The YEATS domain of Arabidopsis thaliana transcription initiation factor TFIID subunit 14b poses a mixed chemical problem. An exposed strand edge offers backbone hydrogen bonds but is lined with acidic side chains, while the adjoining surface sets nonpolar patches among lysines and an arginine. A binder must cover this surface while compensating for the water it strips from polar groups.

Target sequence: KLKDIEISVPIVYGNVAFWLGKKASEYQSHKWAVYVRGATNEDISVVVKKVVFQLHSSFNSPTRVIEEPPFEVSESGWGEFEIAMTLHFHSDVCDKPLSLYHHLKLYPEDESGPLTMKKPVVVESYDEIVFPDPSESFLARVQNH

The starting minibinder, 80 residues long, lays a strand along that edge and its second helix across the sheet.

Starting sequence: QNNPQDGVRLRRRAVFTWDIELDDEEVEEEHEEGVIEAEAEQGGELNEEQALEVLQEVIIAITIRKNAALIAAAVRKLRQ

The predicted pose of the binder on its target:
């Protein structure tokens, strides 16, 4: 254990969404993807073993387990709801999971022009996961990448 | 080394809402390439609905890629 040292892992999580255009229906108006990634697209599977996405209960199999990058779920729908993303880490990194919460955004805050598939809505949170007192094996993982 | 995970925390740095408009030519080119790739994997031509699904995935991929560049600039500024 390395006392008084912190490892920070910068991440981005959030969603992209766009209107389906001519194919939009009342119940499937938008396509979206929710994801967790390295802030500059680094491979976070170095420290993250899997991500469990919890979707709204109305989806088929609403608990989605993604065990390798890209840690992403795509769906179609019309509703905005909160998505939980639970990060599970390798055992030498952390044996407790970390939950992230993102409110899915499909509709722009204001109407700044006609709806189009080429003007997606994007909302992202930039956070850092801070691991205090890392093990030597954890430090070696991140130094090799 | 037994308990490195005590005190793991999340430190919020920023929330971004990006105003992005995609380039028509880039979308068309990547859609065409995606259809070719999917047809090779499937061993046959895509129908209209399958081609639309490829377009949707291309739009997602392009958008995330453009955001990665924007995020890189923002992250550098926040780390000063």
């Amino acid at each position: 254990k390395l006392k008084d040292i912190e490892i920070s892992v910068p991440i981005v999580y959030g969603n992209v969404a766009f209107w389906l255009g001519k194919k939009a229906s009342e119940y499937q108006s938008h396509k979206w993807a929710v994801y967790v990634r390295g802030a500059t697209n680094e491979d976070i599977s170095v420290v993250v073993k899997k991500v469990v996405f919890q979707l709204h209960s109305s989806f088929n199999s609403p608990t989605r387990v993604i065990e390798e990058p890209p840690f992403e779920v795509s769906e179609s729908g019309w509703g905005e709801f909160e998505i939980a993303m639970t990060l599970h880490f390798h055992s030498d990194v952390c044996d407790k999971p970390l939950s992230l919460y993102h409110h899915l955004k499909l509709y722009p805050e204001d109407e700044s022009g006609p709806l189009t598939m080429k003007k997606p809505v994007v909302v992202e949170s930039y956070d850092e996961i801070v691991f205090p007192d890392p093990s030597e094996s954890f430090l070696a993982r991140v130094q090799n990448h | 080394q037994n308990n490195p995970q005590d005190g793991v925390r999340l430190r919020r740095r920023a929330v971004f809402t990006w105003d992005i408009e995609l380039d028509d030519e880039e979308v068309e080119e990547e859609h065409e390439e995606g259809v070719i790739e999917a047809e090779a994997e499937q061993g046959g031509e895509l129908n209209e609905e399958q081609a639309l699904e490829v377009l949707q995935e291309v739009i997602i991929a392009i958008t995330i890629r453009k955001n990665a560049a924007l995020i890189a600039a923002a992250v550098r500024k926040l780390r000063q």

All structures are models, and all binding effects are predicted from them rather than measured. Each mutant is made from and compared with the reference, the best design so far. Substituted residues belong to the binder, and the partners they touch belong to the target.

## Mutant 1

Asn3→Glu changes a loop residue that grazes target Lys1, and Thr63→Val a helix residue resting on Val16 and Pro120. The mutant is predicted to bind about as well as the reference, which stays. Glu3 finds no lasting partner. Val63 keeps both contacts, probably because it shares threonine's shape.

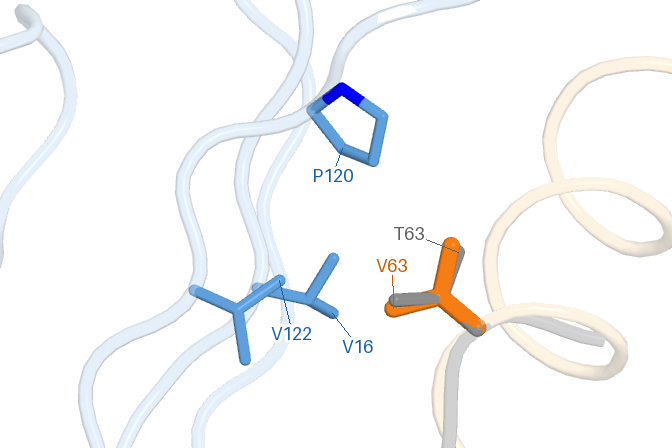
Thr63→Val beside target Val16 and Pro120, with the old side chain gray, the new one orange and target residues blue. Throughout, dashed lines are the polar contacts of just the one model drawn; the text counts only contacts that most of the models share.

## Mutant 2

Ala14→Trp alters a strand residue paired with target Tyr126. Asn67→Tyr replaces a helix residue that touches Val122 and hydrogen-bonds to Glu124. The predicted change in binding is a decrease, so neither is kept. Trp14 gains no partner, and Tyr67 loses the hydrogen bond. Either large ring may fit poorly.

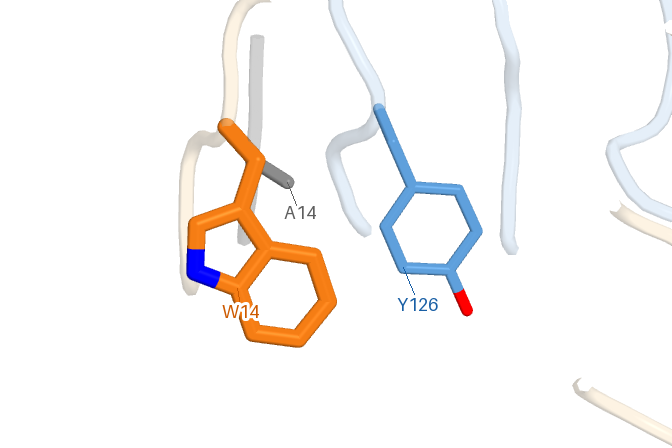
Ala14→Trp beside target Tyr126.

## Mutant 3

Arg9→Ile replaces a strand residue that salt-bridges target Glu6 and pairs with Val130. Ile60→Leu alters the helix over Phe18, Lys31 and Ala33. The computed verdict is no real gain or loss, and the reference stands. Ile9 keeps only its backbone bond while Leu60 adds Trp32, so the effects may be small or offsetting.

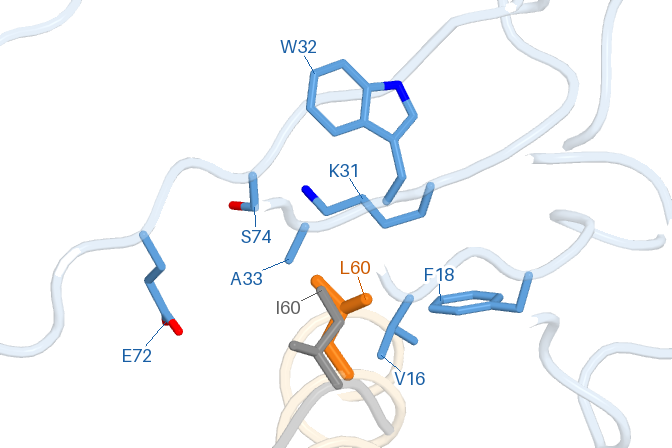
Ile60→Leu among target Phe18, Lys31, Trp32 and Ala33.

## Mutant 4

Val8→Pro changes a loop contact with target Cys94 and Phe131, and Ala14→Gly removes a methyl lying against Tyr126. The pair is predicted to roughly preserve affinity and is not adopted. Pro8 adds Phe89. Gly14 loses its packing but retains the backbone bond, suggesting that the methyl is dispensable.

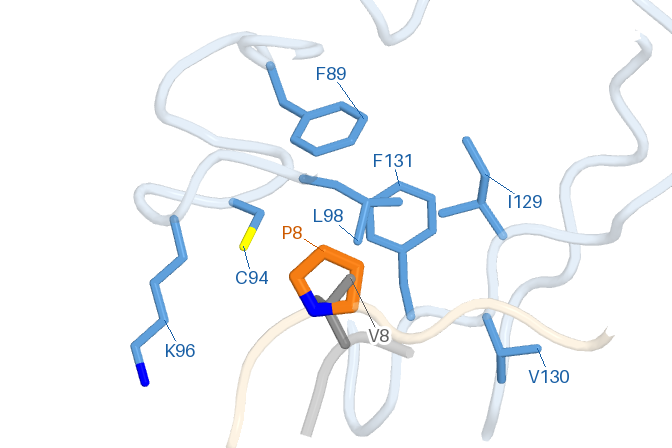
Val8→Pro near target Phe89, Cys94 and Phe131.

## Mutant 5

Val8→Ile enlarges the same loop contact. Leu22→Pro replaces a loop residue that touches target Lys118 and Pro120 and bonds to the Lys118 backbone. Together they probably impair binding severely, and both are dropped. Ile8 reaches more nonpolar partners, but Pro22 has no stable contact. Proline, rigid and lacking an amide hydrogen, is the likelier cause.

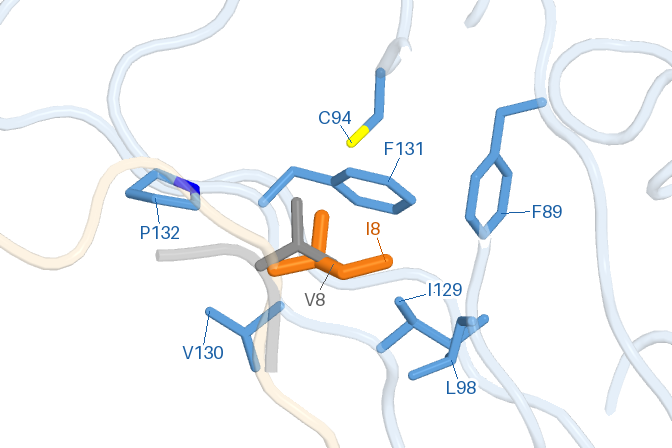
Val8→Ile among target Phe89, Cys94, Leu98, Ile129 and Phe131.

## Mutant 6

Gln5→Glu changes a loop residue on target Cys94, and Arg9→Trp replaces the partner of Glu6 and Val130. Modelled in complex, the mutant seems no different as a binder and is set aside. Glu5 only brushes Pro132. Trp9 loses the salt bridge but holds Val130, which may suffice.

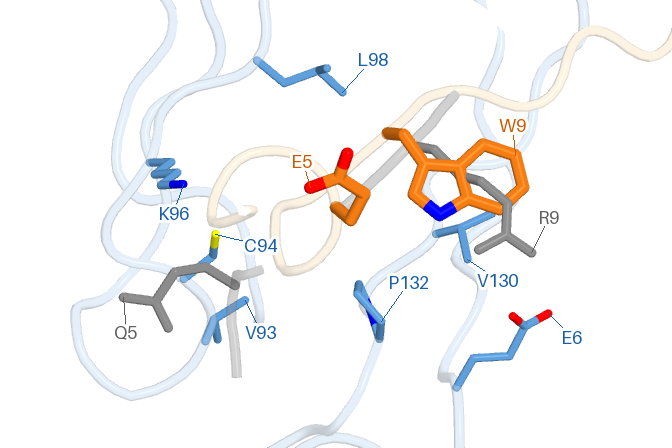
Arg9→Trp and Gln5→Glu near target Glu6, Cys94, Val130 and Pro132.

## Mutant 7

Arg12→Pro replaces a strand residue that hydrogen-bonds to target Tyr13 and salt-bridges Asp127. Asn67→Ala shortens the partner of Val122 and Glu124. This mutant is predicted to be a far stronger binder and becomes the reference. Both new residues only skim the target, though binder Ile60 and Ile64 now reach target Val16. The helix may settle better, or proline may restrain the strand, but the contacts do not explain so large a gain.

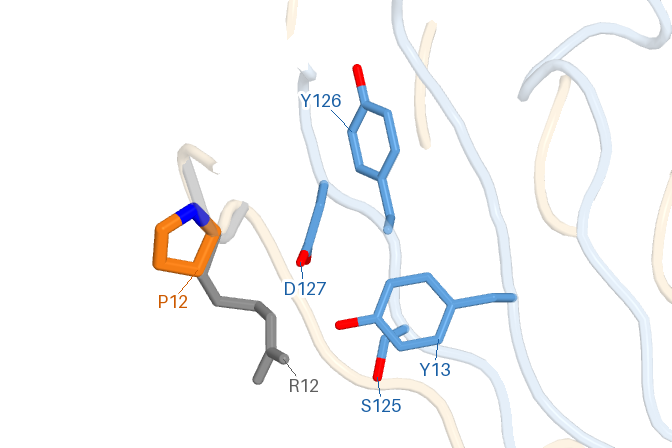
Arg12→Pro near target Tyr13, Tyr126 and Asp127.

## Mutant 8

Ala14→Ile enlarges the residue paired with target Tyr126, and Ile64→Leu reshapes a helix contact with Val16 and Tyr35. Computed binding decreases, and both are discarded. Ile14 adds nothing, Leu64 loses Val16, and binder Arg13 loses its backbone bond to Tyr126. Bulk at 14 may disturb strand pairing, although looser helix packing could also be responsible.

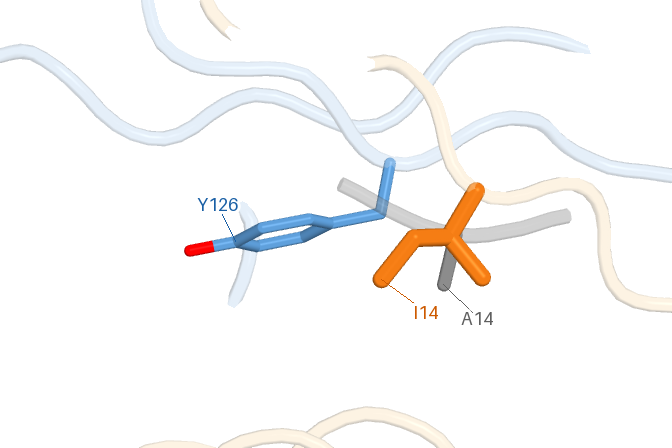
Ala14→Ile beside target Tyr126.

## Mutant 9

Pro12→Val replaces a residue grazing target Tyr126 and Asp127, and Phe16→Leu a strand residue paired with Glu124. This one is dropped, as it is expected to bind worse. Val12 rests against Asp127, and Leu16 keeps the backbone bond. The contacts leave the cause unclear.

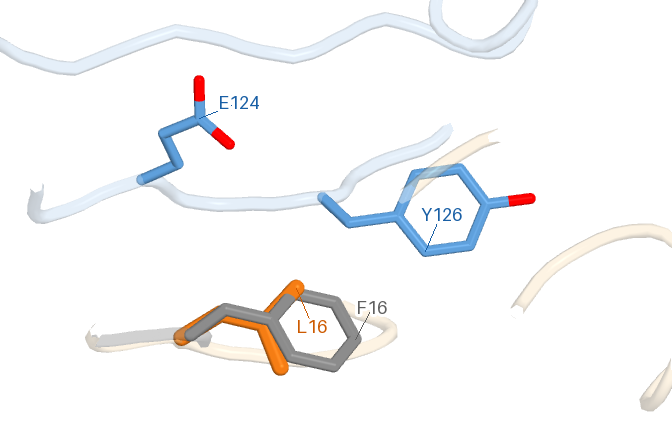
Phe16→Leu beside target Glu124 and Tyr126.

## Mutant 10

In the helix, Ile59→Lys changes a contact with target Phe18 and Met117, and Val75→Leu one with Tyr126. Affinity is predicted to hold about level, leaving the reference in place. Leu75 keeps Tyr126. Lys59 lies on Phe18 and hydrogen-bonds to the Met117 backbone, its hydrocarbon stem perhaps standing in for isoleucine.

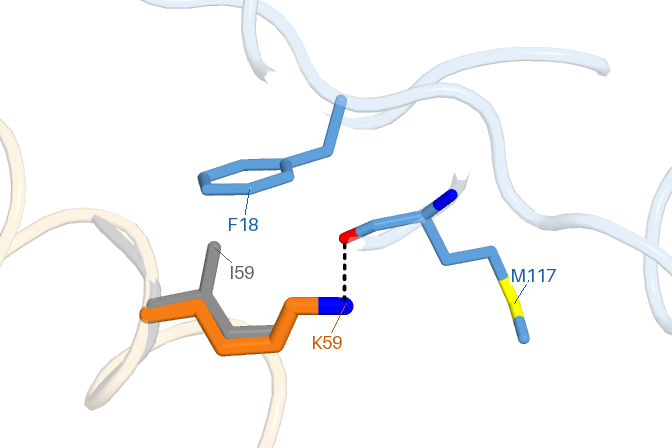
Ile59→Lys beside target Phe18 and Met117.

## Mutant 11

Ile60→Phe puts a ring where the helix meets target Val16, Phe18, Lys31 and Ala33. Ala67→Arg lengthens a residue just reaching Arg37, Val122 and Glu124. They probably make little difference to binding and are not kept. Phe60 loses Lys31. Arg67 bonds to Tyr35 and salt-bridges Glu124, but repulsion from target Arg37 may cancel the benefit.

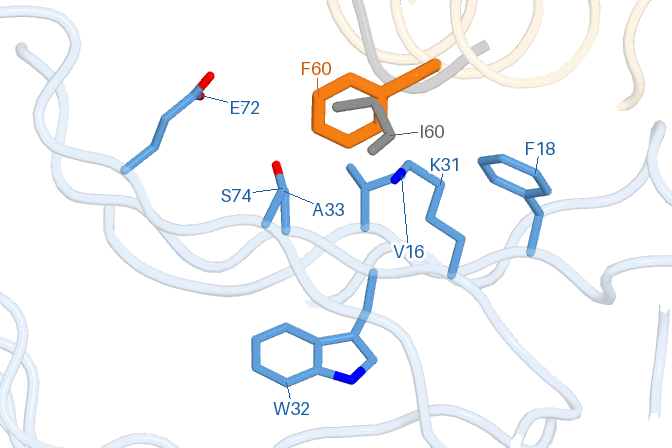
Ile60→Phe among target Val16, Phe18, Lys31 and Ala33.

## Mutant 12

Pro12→Lys and Ala67→His replace residues making light contact around target Asp127 and Val122, respectively. In the model, binding seems unchanged, and the reference stays. Lys12 remains at the margin, while His67 leans on Val122. Proline itself therefore appears not to be essential at 12.

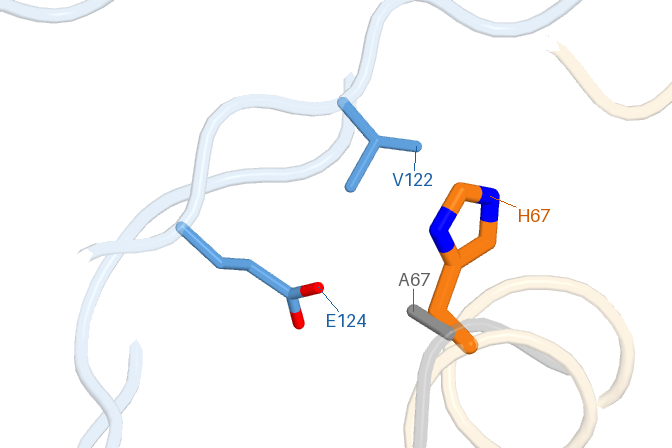
Ala67→His beside target Val122 and Glu124.

## Mutant 13

Asp24→Tyr replaces the first helix's salt-bridge partner for target Lys118, and Thr63→Tyr enlarges the contact with Val16 and Pro120. The mutant is computed to be about equally effective and is not adopted. Tyr24 disengages, as does binder Leu22 from Lys118. Tyr63 adds Phe18, which may compensate.

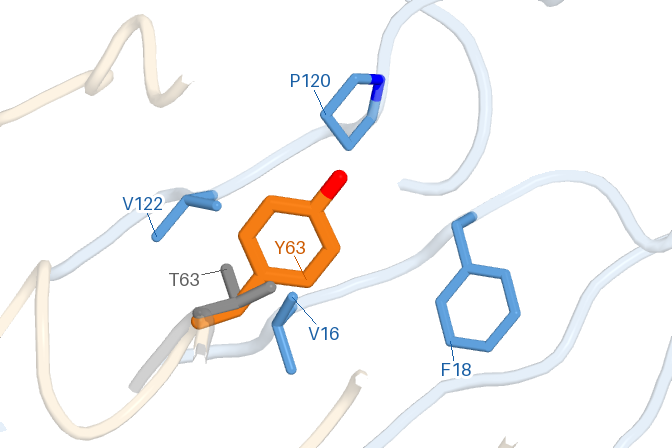
Thr63→Tyr among target Val16, Phe18 and Pro120.

## Mutant 14

Arg9→Trp again replaces the partner of target Glu6 and Val130, now alongside Leu52→Phe, at a helix position touching Lys23. Predicted binding increases slightly, making this the reference. Trp9 keeps Val130, while Phe52 spreads across Leu20, Lys23 and Met117. Since Trp9 brings no evident gain in mutant 6, the wider packing at 52 is the likelier source.

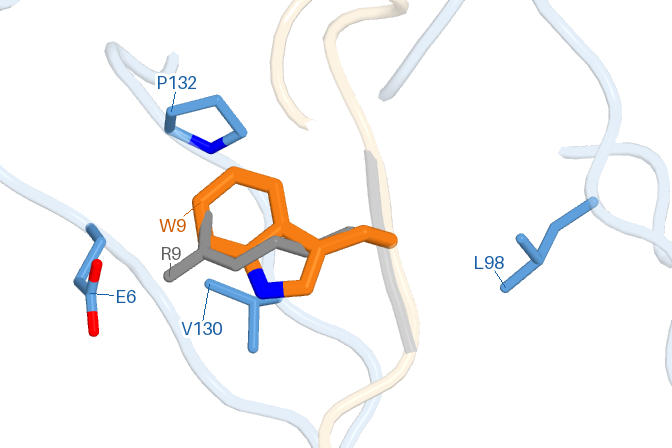
Arg9→Trp near target Glu6, Val130 and Pro132.

## Mutant 15

Phe52→Tyr adds a hydroxyl to the ring on target Leu20, Lys23 and Met117, and Ile71→Ala trims a helix contact with Val12. This one is kept as the reference, being expected to bind slightly better. Tyr52 retains its packing and hydrogen-bonds to the Leu20 backbone. Ala71 makes only glancing contacts, while binder Ala68 meets target Arg37. Either the new bond or a resettled helix could account for the gain.

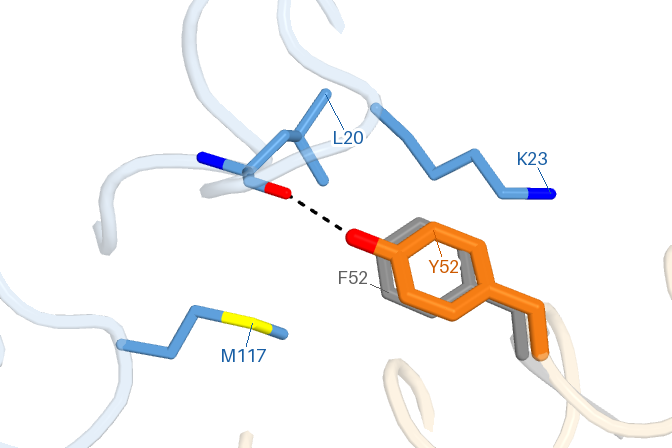
Phe52→Tyr among target Leu20, Lys23 and Met117.

## Mutant 16

Val8→Met lengthens a residue on target Phe89, Cys94, Leu98 and Phe131, and Ile60→Val shortens one on Phe18, Lys31 and Ala33. The pair is predicted to leave affinity much the same and is not carried forward. Met8 adds Lys96 and Ile129, while Val60 keeps only Phe18, possibly an even trade.

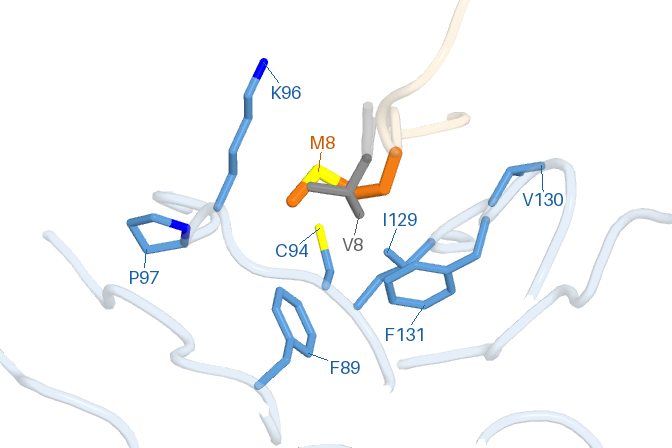
Val8→Met among target Phe89, Cys94, Lys96, Ile129 and Phe131.

## Mutant 17

Leu10→Asn puts an amide where the strand meets target Leu98, Leu100 and Ile129. Phe16→Leu removes a ring now resting on Tyr126. Binding is probably unaffected, and the reference stands. Asn10 keeps Leu100 and hydrogen-bonds to Asp127, perhaps repaying lost packing. Leu16 keeps its backbone bond and lies against Glu124. Its tolerance here hints that Val12 is the liability in mutant 9.

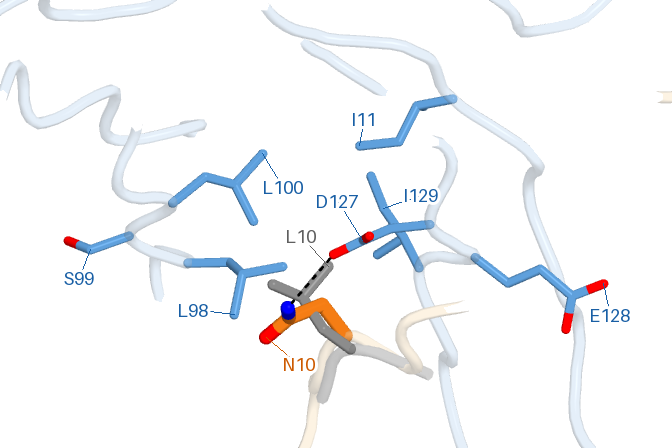
Leu10→Asn near target Leu98, Leu100, Asp127 and Ile129.

## Mutant 18

Val8→Ile enlarges the residue on target Phe89, Cys94, Leu98 and Phe131, and Tyr52→Phe removes the hydroxyl bonded to Leu20. The modelled complex seems about as strong as the reference, which is retained. Both residues keep their packing partners, suggesting that the lost hydrogen bond matters less than the ring.

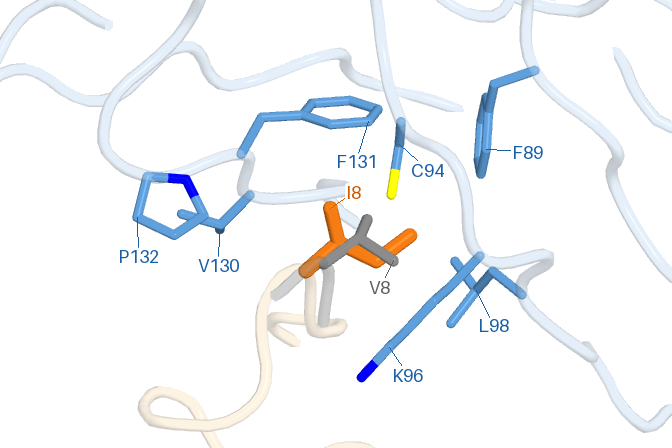
Val8→Ile among target Phe89, Cys94, Leu98 and Phe131.

## What the target wants

Mutant 15 ranks best overall and is predicted to bind far better than the start, with a confidently modelled interface. It carries Arg9→Trp, Arg12→Pro, Leu52→Tyr, Asn67→Ala and Ile71→Ala.

Final sequence: QNNPQDGVWLRPRAVFTWDIELDDEEVEEEHEEGVIEAEAEQGGELNEEQAYEVLQEVIIAITIRKAAALAAAAVRKLRQ

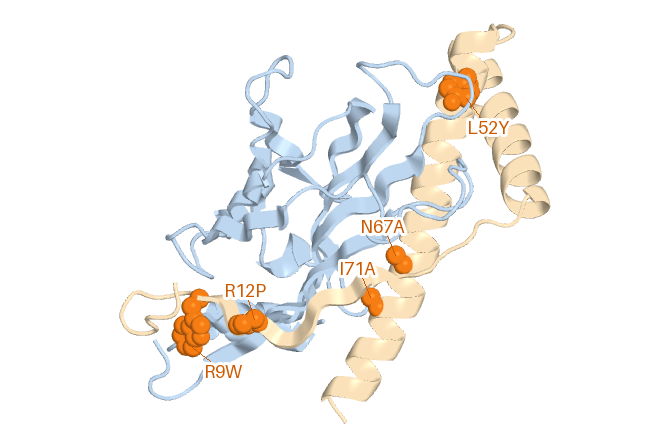
The final complex, with the target pale blue, the binder pale orange and side chains that differ from the start as orange spheres.

The predictions favor a binder strand whose backbone, from positions 9 to 18, pairs with the target edge from Val130 to Val122, with binder Arg11 and Arg13 meeting target Glu128. On either side, they favor a nonpolar residue at binder position 8 and a backbone bond from position 22 to target Lys118.

Along the binder helix, they favor an aromatic ring at 52 and largely nonpolar packing from 59, 60, 63 and 64 around target Val16 and Phe18, with latitude in size at 60 and 63. The largest predicted gain comes from binder Pro12 and Ala67 together, though neither is tested alone and lysine with histidine serves about equally.

The predictions argue against proline at binder position 22, bulky residues at 14 and valine at 12, and leave Leu64 and Tyr67 suspect, each on the evidence of paired substitutions. Extra contacts alone do not reliably raise predicted affinity.